# Antibody variants against a Corynebacterium peptidase

The site on this Corynebacterium peptidase poses a problem of mixed charge. Acidic and basic side chains lie close together on helices and a short polar loop, so a binder must complement both while compensating for the water it displaces. All structures and binding outcomes here are computed, not measured.

Target, possibly a single domain: MPKLPRYATRAEIFDAAVLDTYAPVLDRFGERLDGLDVAIDLVPRMRLDSTTARWSDEVAADGPVPLGRLVPAGVDEAGSPTRPRLIIFRRPIEQRSTDRMDTEEWLRFVIARLVATYLNVAPEVIDPGFRWD

Starting antibody Fv: VH: EVQLVQSGAEVKKPGASVKVSCKASGYTSTRVFVHWVRQAPGQGLEWIGYIKLQYGKTTYRRKFQGRVTMTADTSTSTVYMELSSLRSEDTAVYYCARPENLVTTGGYWGQGTLVTVSS VL: DVQVTQSPSSLSASVGDRVTITCRSSQSLDDDDDVSTLSWYLHKPGKAPQLLIYEISIRYSGVPDRFSGSGSGTDFTLTISSLQPEDFATYYCQQRRNDTFTFGQGTKVEIK

The prefixes H: and L: mark the binder's heavy and light chains, and unprefixed residues belong to the target. Numbering is sequential along each chain. Each variant is compared with the parent, the best design so far.

## 1. L:D99N

L:Asp99 in CDR-L3 only grazes Thr98 in the target's polar loop. With asparagine, predicted binding is improved, and the mutation is kept. L:Asn99 rests against Thr98 and hydrogen-bonds to its backbone, probably because the amide supplies a donor that the carboxylate lacks.

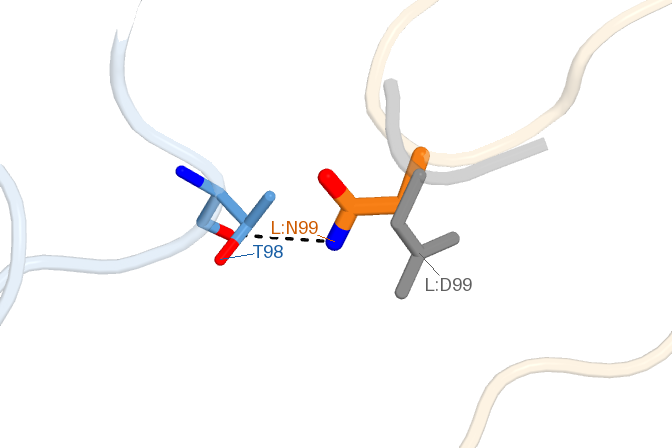
L:D99N beside Thr98, with the old side chain gray, the new one orange and the target blue. Throughout, dashed lines are the polar contacts of just the one model drawn; the description keeps to bonds found in a majority of the models.

## 2. L:D34Q and L:V35Y

In CDR-L1, L:Asp34 brushes Arg10, while L:Val35 sits against Arg10, Glu94 and Gln95. Predicted affinity falls, so the parent stands. L:Gln34 remains peripheral, and L:Tyr35 hydrogen-bonds to Arg10 but trades Gln95 for Ser97. Elsewhere, H:Lys52 gains a salt bridge to Glu105. The ring may fit less well than valine despite these new bonds, although neither mutation is tested alone.

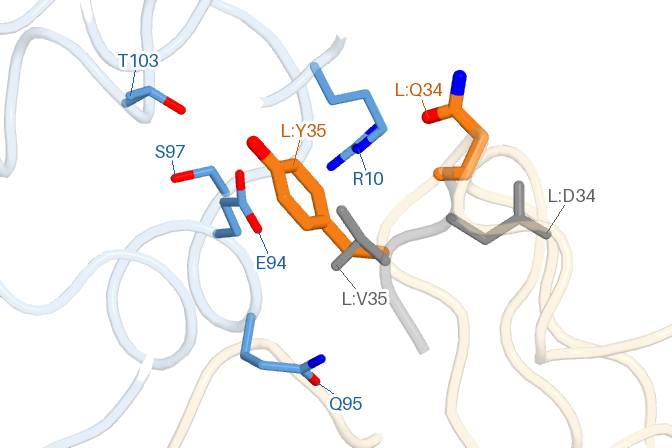
L:D34Q and L:V35Y with Arg10, Glu94, Gln95 and Ser97.

## 3. H:Y50D

H:Tyr50 in CDR-H2 makes only marginal contact with Thr98. The variant is far less likely to bind, by the model, and is dropped. No reliable bound structure emerges. So small a contact does not explain the loss; the ring may support neighboring loops, or a charge may be costly to bury here.

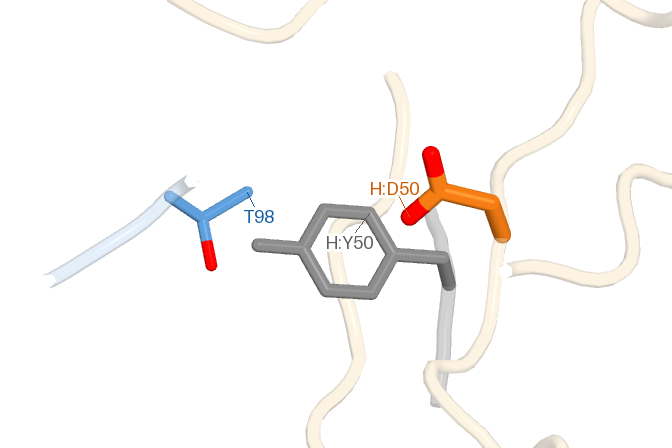
H:Y50D near Thr98.

## 4. H:K52Y and H:N101H

H:Lys52 in CDR-H2 forms a salt bridge with Asp102, and H:Asn101 in CDR-H3 lightly touches Asp62 in this parent. Predicted binding is greatly reduced, and neither mutation is kept. The model cannot place the variant with confidence. A lost charge pair and crowding by the rings are both plausible causes.

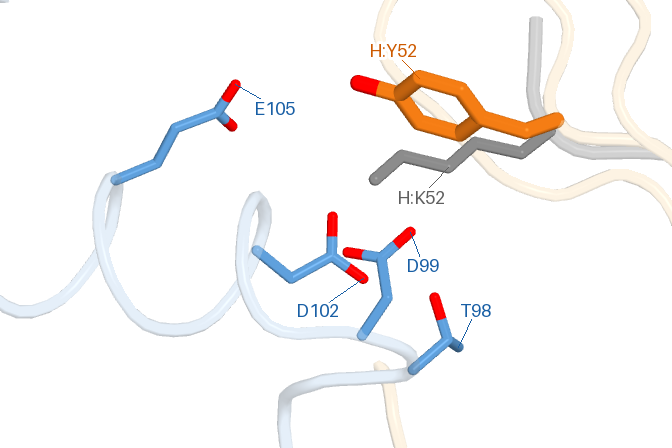
H:K52Y laid onto the parent's pose, with Thr98, Asp99, Asp102 and Glu105.

## 5. H:Y27F and L:R96K

H:Tyr27 in CDR-H1 just reaches Asp133, while L:Arg96 in CDR-L3 hydrogen-bonds to the backbone of Gln95 and Ser97. The pair lowers predicted affinity and is discarded. H:Phe27 has no lasting target contact, and L:Lys96 retains only the bond to Gln95. Lysine probably cannot span the backbone as a guanidinium group does, though the missing tyrosine hydroxyl may also matter.

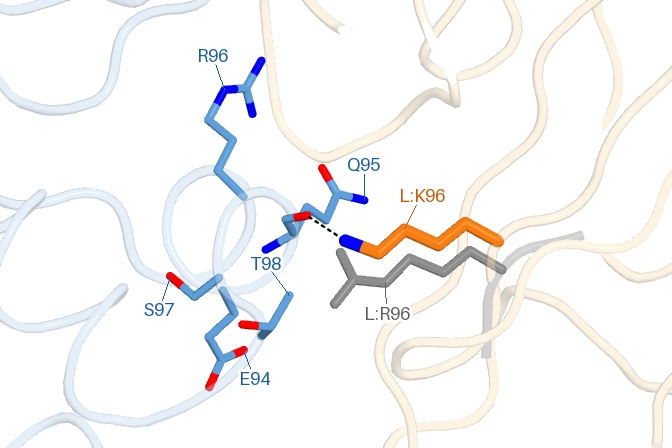
L:R96K beside the target segment from Glu94 to Thr98.

## 6. L:N99S

L:Asn99 lies against Thr98 and bonds to its backbone. Serine reduces predicted binding, so asparagine stays. L:Ser99 makes no persistent contact with the target. Together with the aspartate comparison, this suggests that the position needs both a donor and enough length to deliver it.

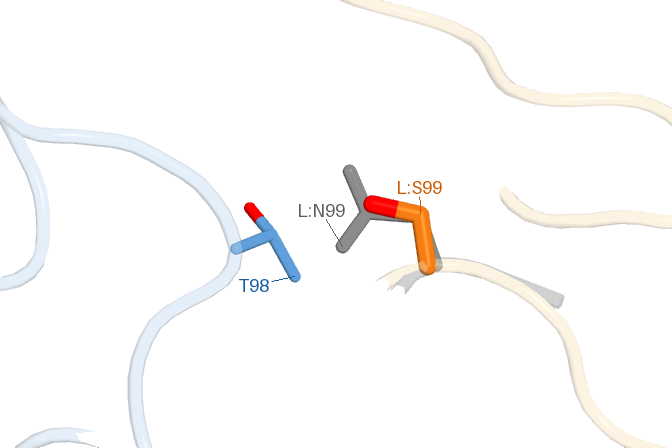
L:N99S near Thr98.

## 7. H:Y55V and L:D33W

H:Tyr55 in CDR-H2 leans on Met101, and L:Asp33 in CDR-L1 bonds through its backbone to Arg10. Predicted binding is essentially unchanged, and the parent is retained. H:Val55 scarcely reaches Met101, L:Trp33 lies against Thr9, and the salt bridge from L:Asp32 to Arg91 disappears. The new packing may offset the losses, or these contacts may all contribute little.

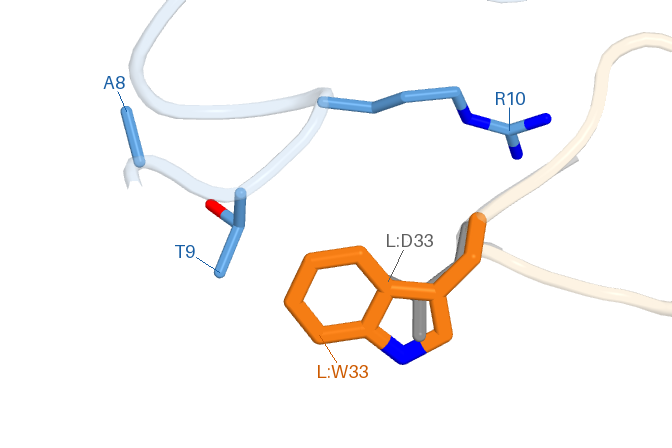
L:D33W with Ala8, Thr9 and Arg10.

## 8. L:D34H

L:Asp34 sits at the fringe of Arg10, within a run of aspartates in CDR-L1. Predicted affinity rises, and this variant becomes the parent. L:His34 touches Arg10 just as lightly, so the contacts do not explain the gain. Relief of repulsion within the acidic loop is one possibility.

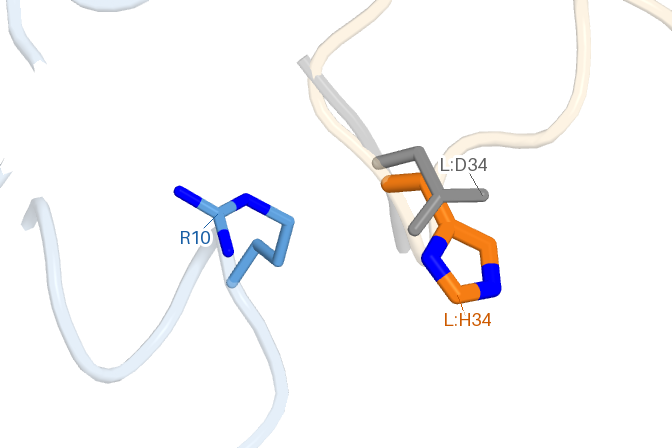
L:D34H near Arg10.

## 9. L:E55Q

L:Glu55 in CDR-L2 forms a salt bridge with the target's Arg96. Predicted affinity falls sharply with glutamine, and glutamate is retained. The variant has no dependable pose. Because the two side chains are nearly the same size, the negative charge is probably what matters.

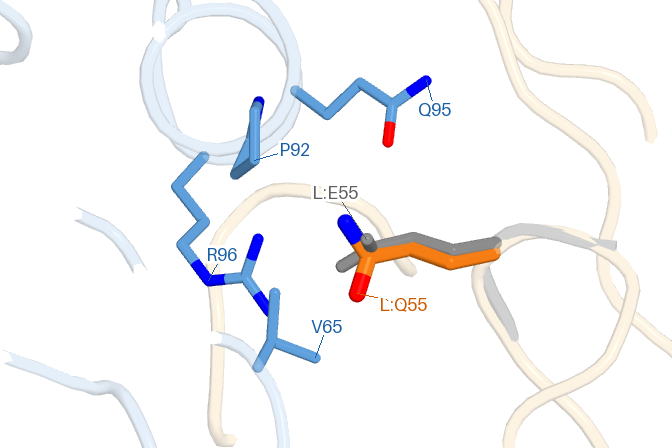
L:E55Q laid onto the parent's pose, with Val65, Pro92, Gln95 and Arg96.

## 10. H:V103Y

H:Val103 in CDR-H3 nestles against Arg96, Ser97 and Thr98. By the model, the tyrosine variant is much less likely to bind, and it is set aside. Its placement on the target is uncertain. A space suited to valine in the middle of the interface probably cannot hold a phenol ring.

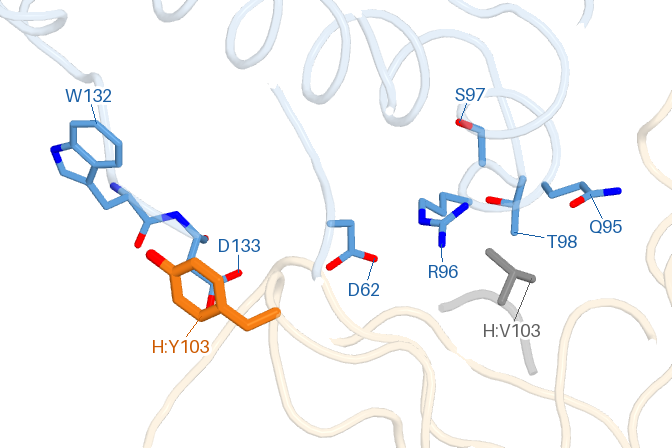
H:V103Y laid onto the parent's pose, with Asp62, Gln95, Arg96, Ser97 and Thr98.

## 11. H:L102R

H:Leu102 in CDR-H3 rests on Arg96. Predicted binding stays about level, and the mutation is not adopted. H:Arg102 lies against Trp106 instead, suggesting that one packing contact substitutes for another.

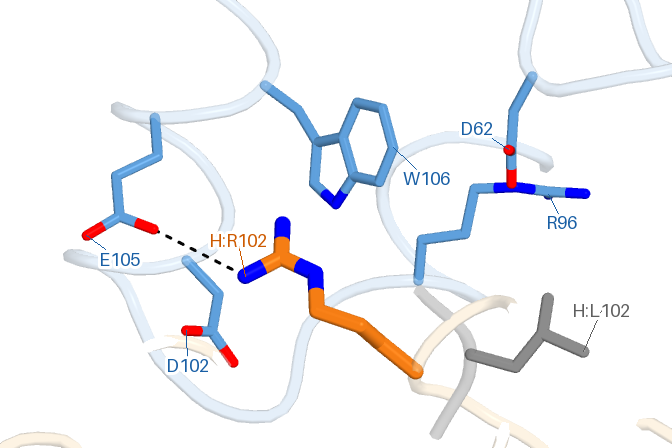
H:L102R with Asp62, Arg96, Asp102, Glu105 and Trp106.

## 12. H:N101D

In the current parent, H:Asn101 hydrogen-bonds to Asp62 and contacts Trp106. Aspartate greatly reduces predicted binding and is rejected. H:Asp101 merely skims Arg96, and the binder shifts. Salt bridges from H:Arg31 to Glu105, H:Lys52 to Asp99 and L:Asp32 to Arg91 are lost, while H:Arg31 bonds to the Asp133 backbone and H:Lys57 pairs with Asp102. Replacing a donor with a negative charge beside Asp62 likely drives the rearrangement.

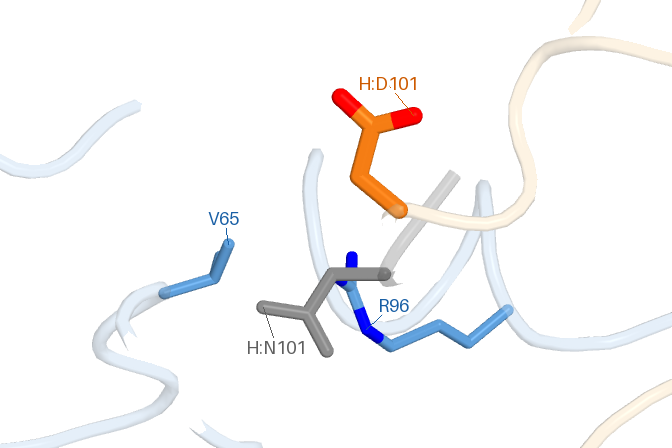
H:N101D with Val65 and Arg96, the parent laid onto the variant's pose.

## 13. L:L29D

L:Leu29 in CDR-L1 has no sustained contact with the target. Predicted affinity is about the same, so the parent continues. L:Asp29 does not engage the target either, which probably explains the tolerance.

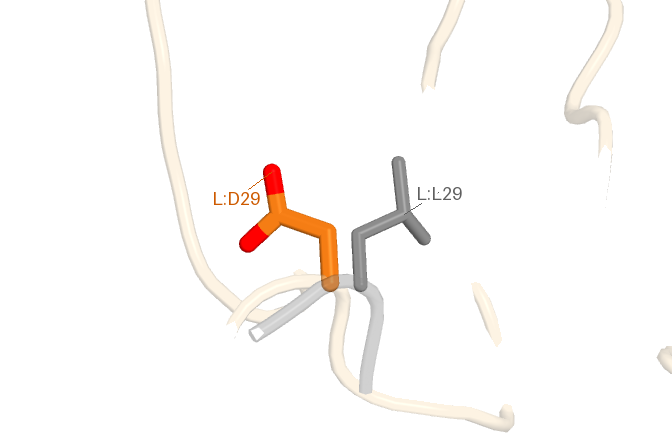
L:L29D, with no target residue close enough to be drawn.

## 14. H:K52D and H:Y55M

H:Lys52 pairs with Asp99 and Asp102, while H:Tyr55 hydrogen-bonds to Asp99 and lies against Met101. A large fall in predicted affinity follows, and both mutations are dropped. H:Asp52 only grazes Thr98, whereas H:Met55 keeps the Met101 contact. H:Arg31 leaves Glu105 for Thr98 and Asp102, and H:Leu102 moves from Arg96 to Thr98. Charge reversal opposite the aspartates is the likeliest cause, though it is not isolated.

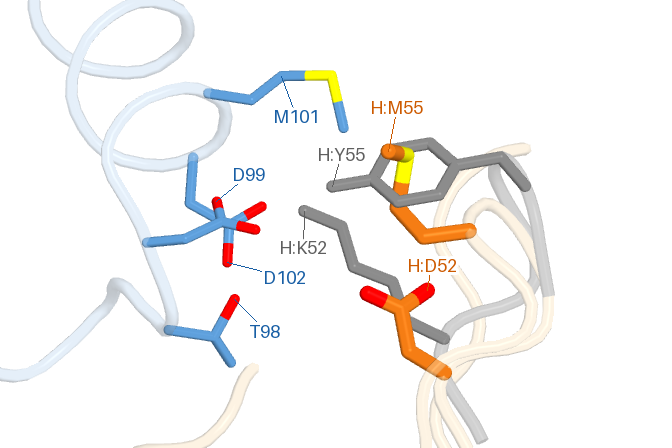
H:K52D and H:Y55M with Thr98, Asp99, Met101 and Asp102.

## 15. H:Y55D and H:L102I

H:Tyr55 engages Asp99 and Met101, and H:Leu102 contacts Arg96. Predicted binding is improved, and both mutations pass into the parent. H:Ile102 spreads its contact across Arg96, Ser97 and Thr98. H:Asp55 still meets Met101 but brings a like charge close to Asp99. A better fit of the β-branched isoleucine may outweigh that repulsion, but the gain can be assigned only to the pair.

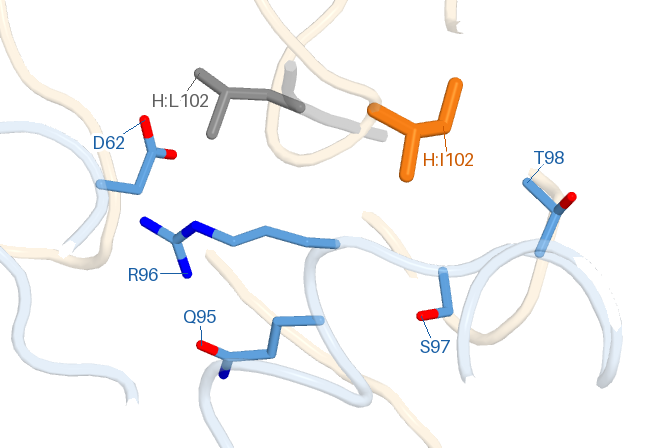
H:L102I with Asp62, Gln95, Arg96, Ser97 and Thr98.

## 16. H:T105V

H:Thr105 in CDR-H3 forms no stable target contact. Valine leaves predicted binding effectively unchanged and is not carried forward. H:Val105 also stays off the target, and H:Arg31 loses its contact with Trp106. The similar shapes of threonine and valine probably make the exchange tolerable.

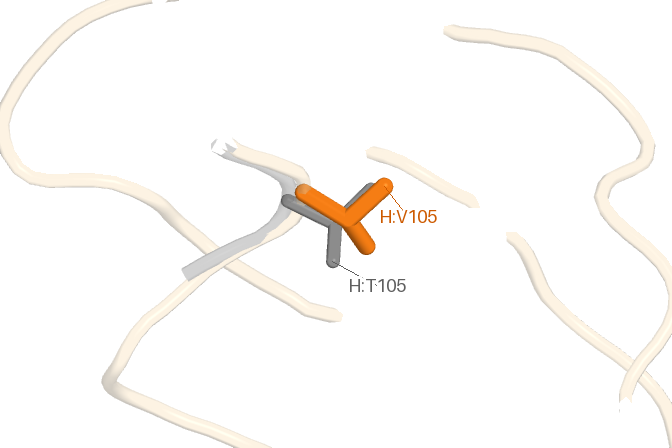
H:T105V, with no target residue near enough to appear.

## The best design and what the site favors

Variant 15 is the best overall, carrying L:D99N, L:D34H, H:Y55D and H:L102I. Its predicted binding is greatly improved over the start, and its interface is modelled with confidence.

Final Fv: VH: EVQLVQSGAEVKKPGASVKVSCKASGYTSTRVFVHWVRQAPGQGLEWIGYIKLQDGKTTYRRKFQGRVTMTADTSTSTVYMELSSLRSEDTAVYYCARPENIVTTGGYWGQGTLVTVSS VL: DVQVTQSPSSLSASVGDRVTITCRSSQSLDDDDHVSTLSWYLHKPGKAPQLLIYEISIRYSGVPDRFSGSGSGTDFTLTISSLQPEDFATYYCQQRRNNTFTFGQGTKVEIK

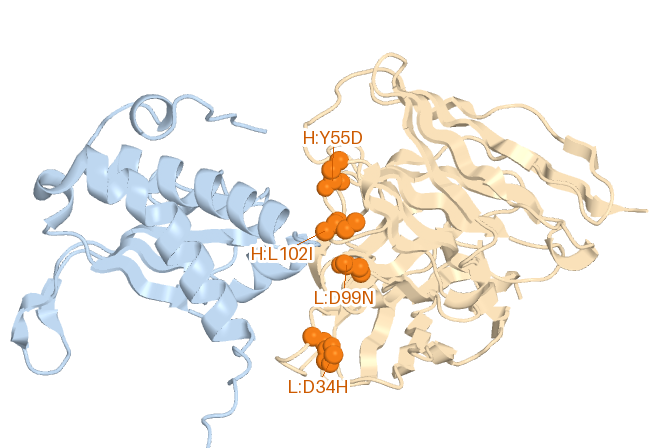
The final complex, with the target pale blue, the binder pale orange and side chains that differ from the start as orange spheres.

The predictions favor a binder centered on the target segment from Gln95 to Thr98. Its backbone is best met by donors with sufficient reach, L:Arg96 and L:Asn99, and its surface by compact aliphatic side chains, H:Ile102 and H:Val103, with L:Val35 alongside.

Around this center, the model prefers locally matched chemistry: a carboxylate at L:55 for Arg96, a neutral amide at H:101 for Asp62, and probably a positive charge at H:52 for Asp99 and Asp102. H:Arg31 and H:Lys57 add salt bridges on the same acidic face. Tyrosine at H:50 and histidine at L:34 are each preferred to aspartate, for reasons the contacts leave open.

H:55, H:102, H:105 and L:29 appear to allow some variety. The predictions argue against a bulky ring at H:103, a neutral residue at L:55, and acids at H:50, H:101 and probably H:52.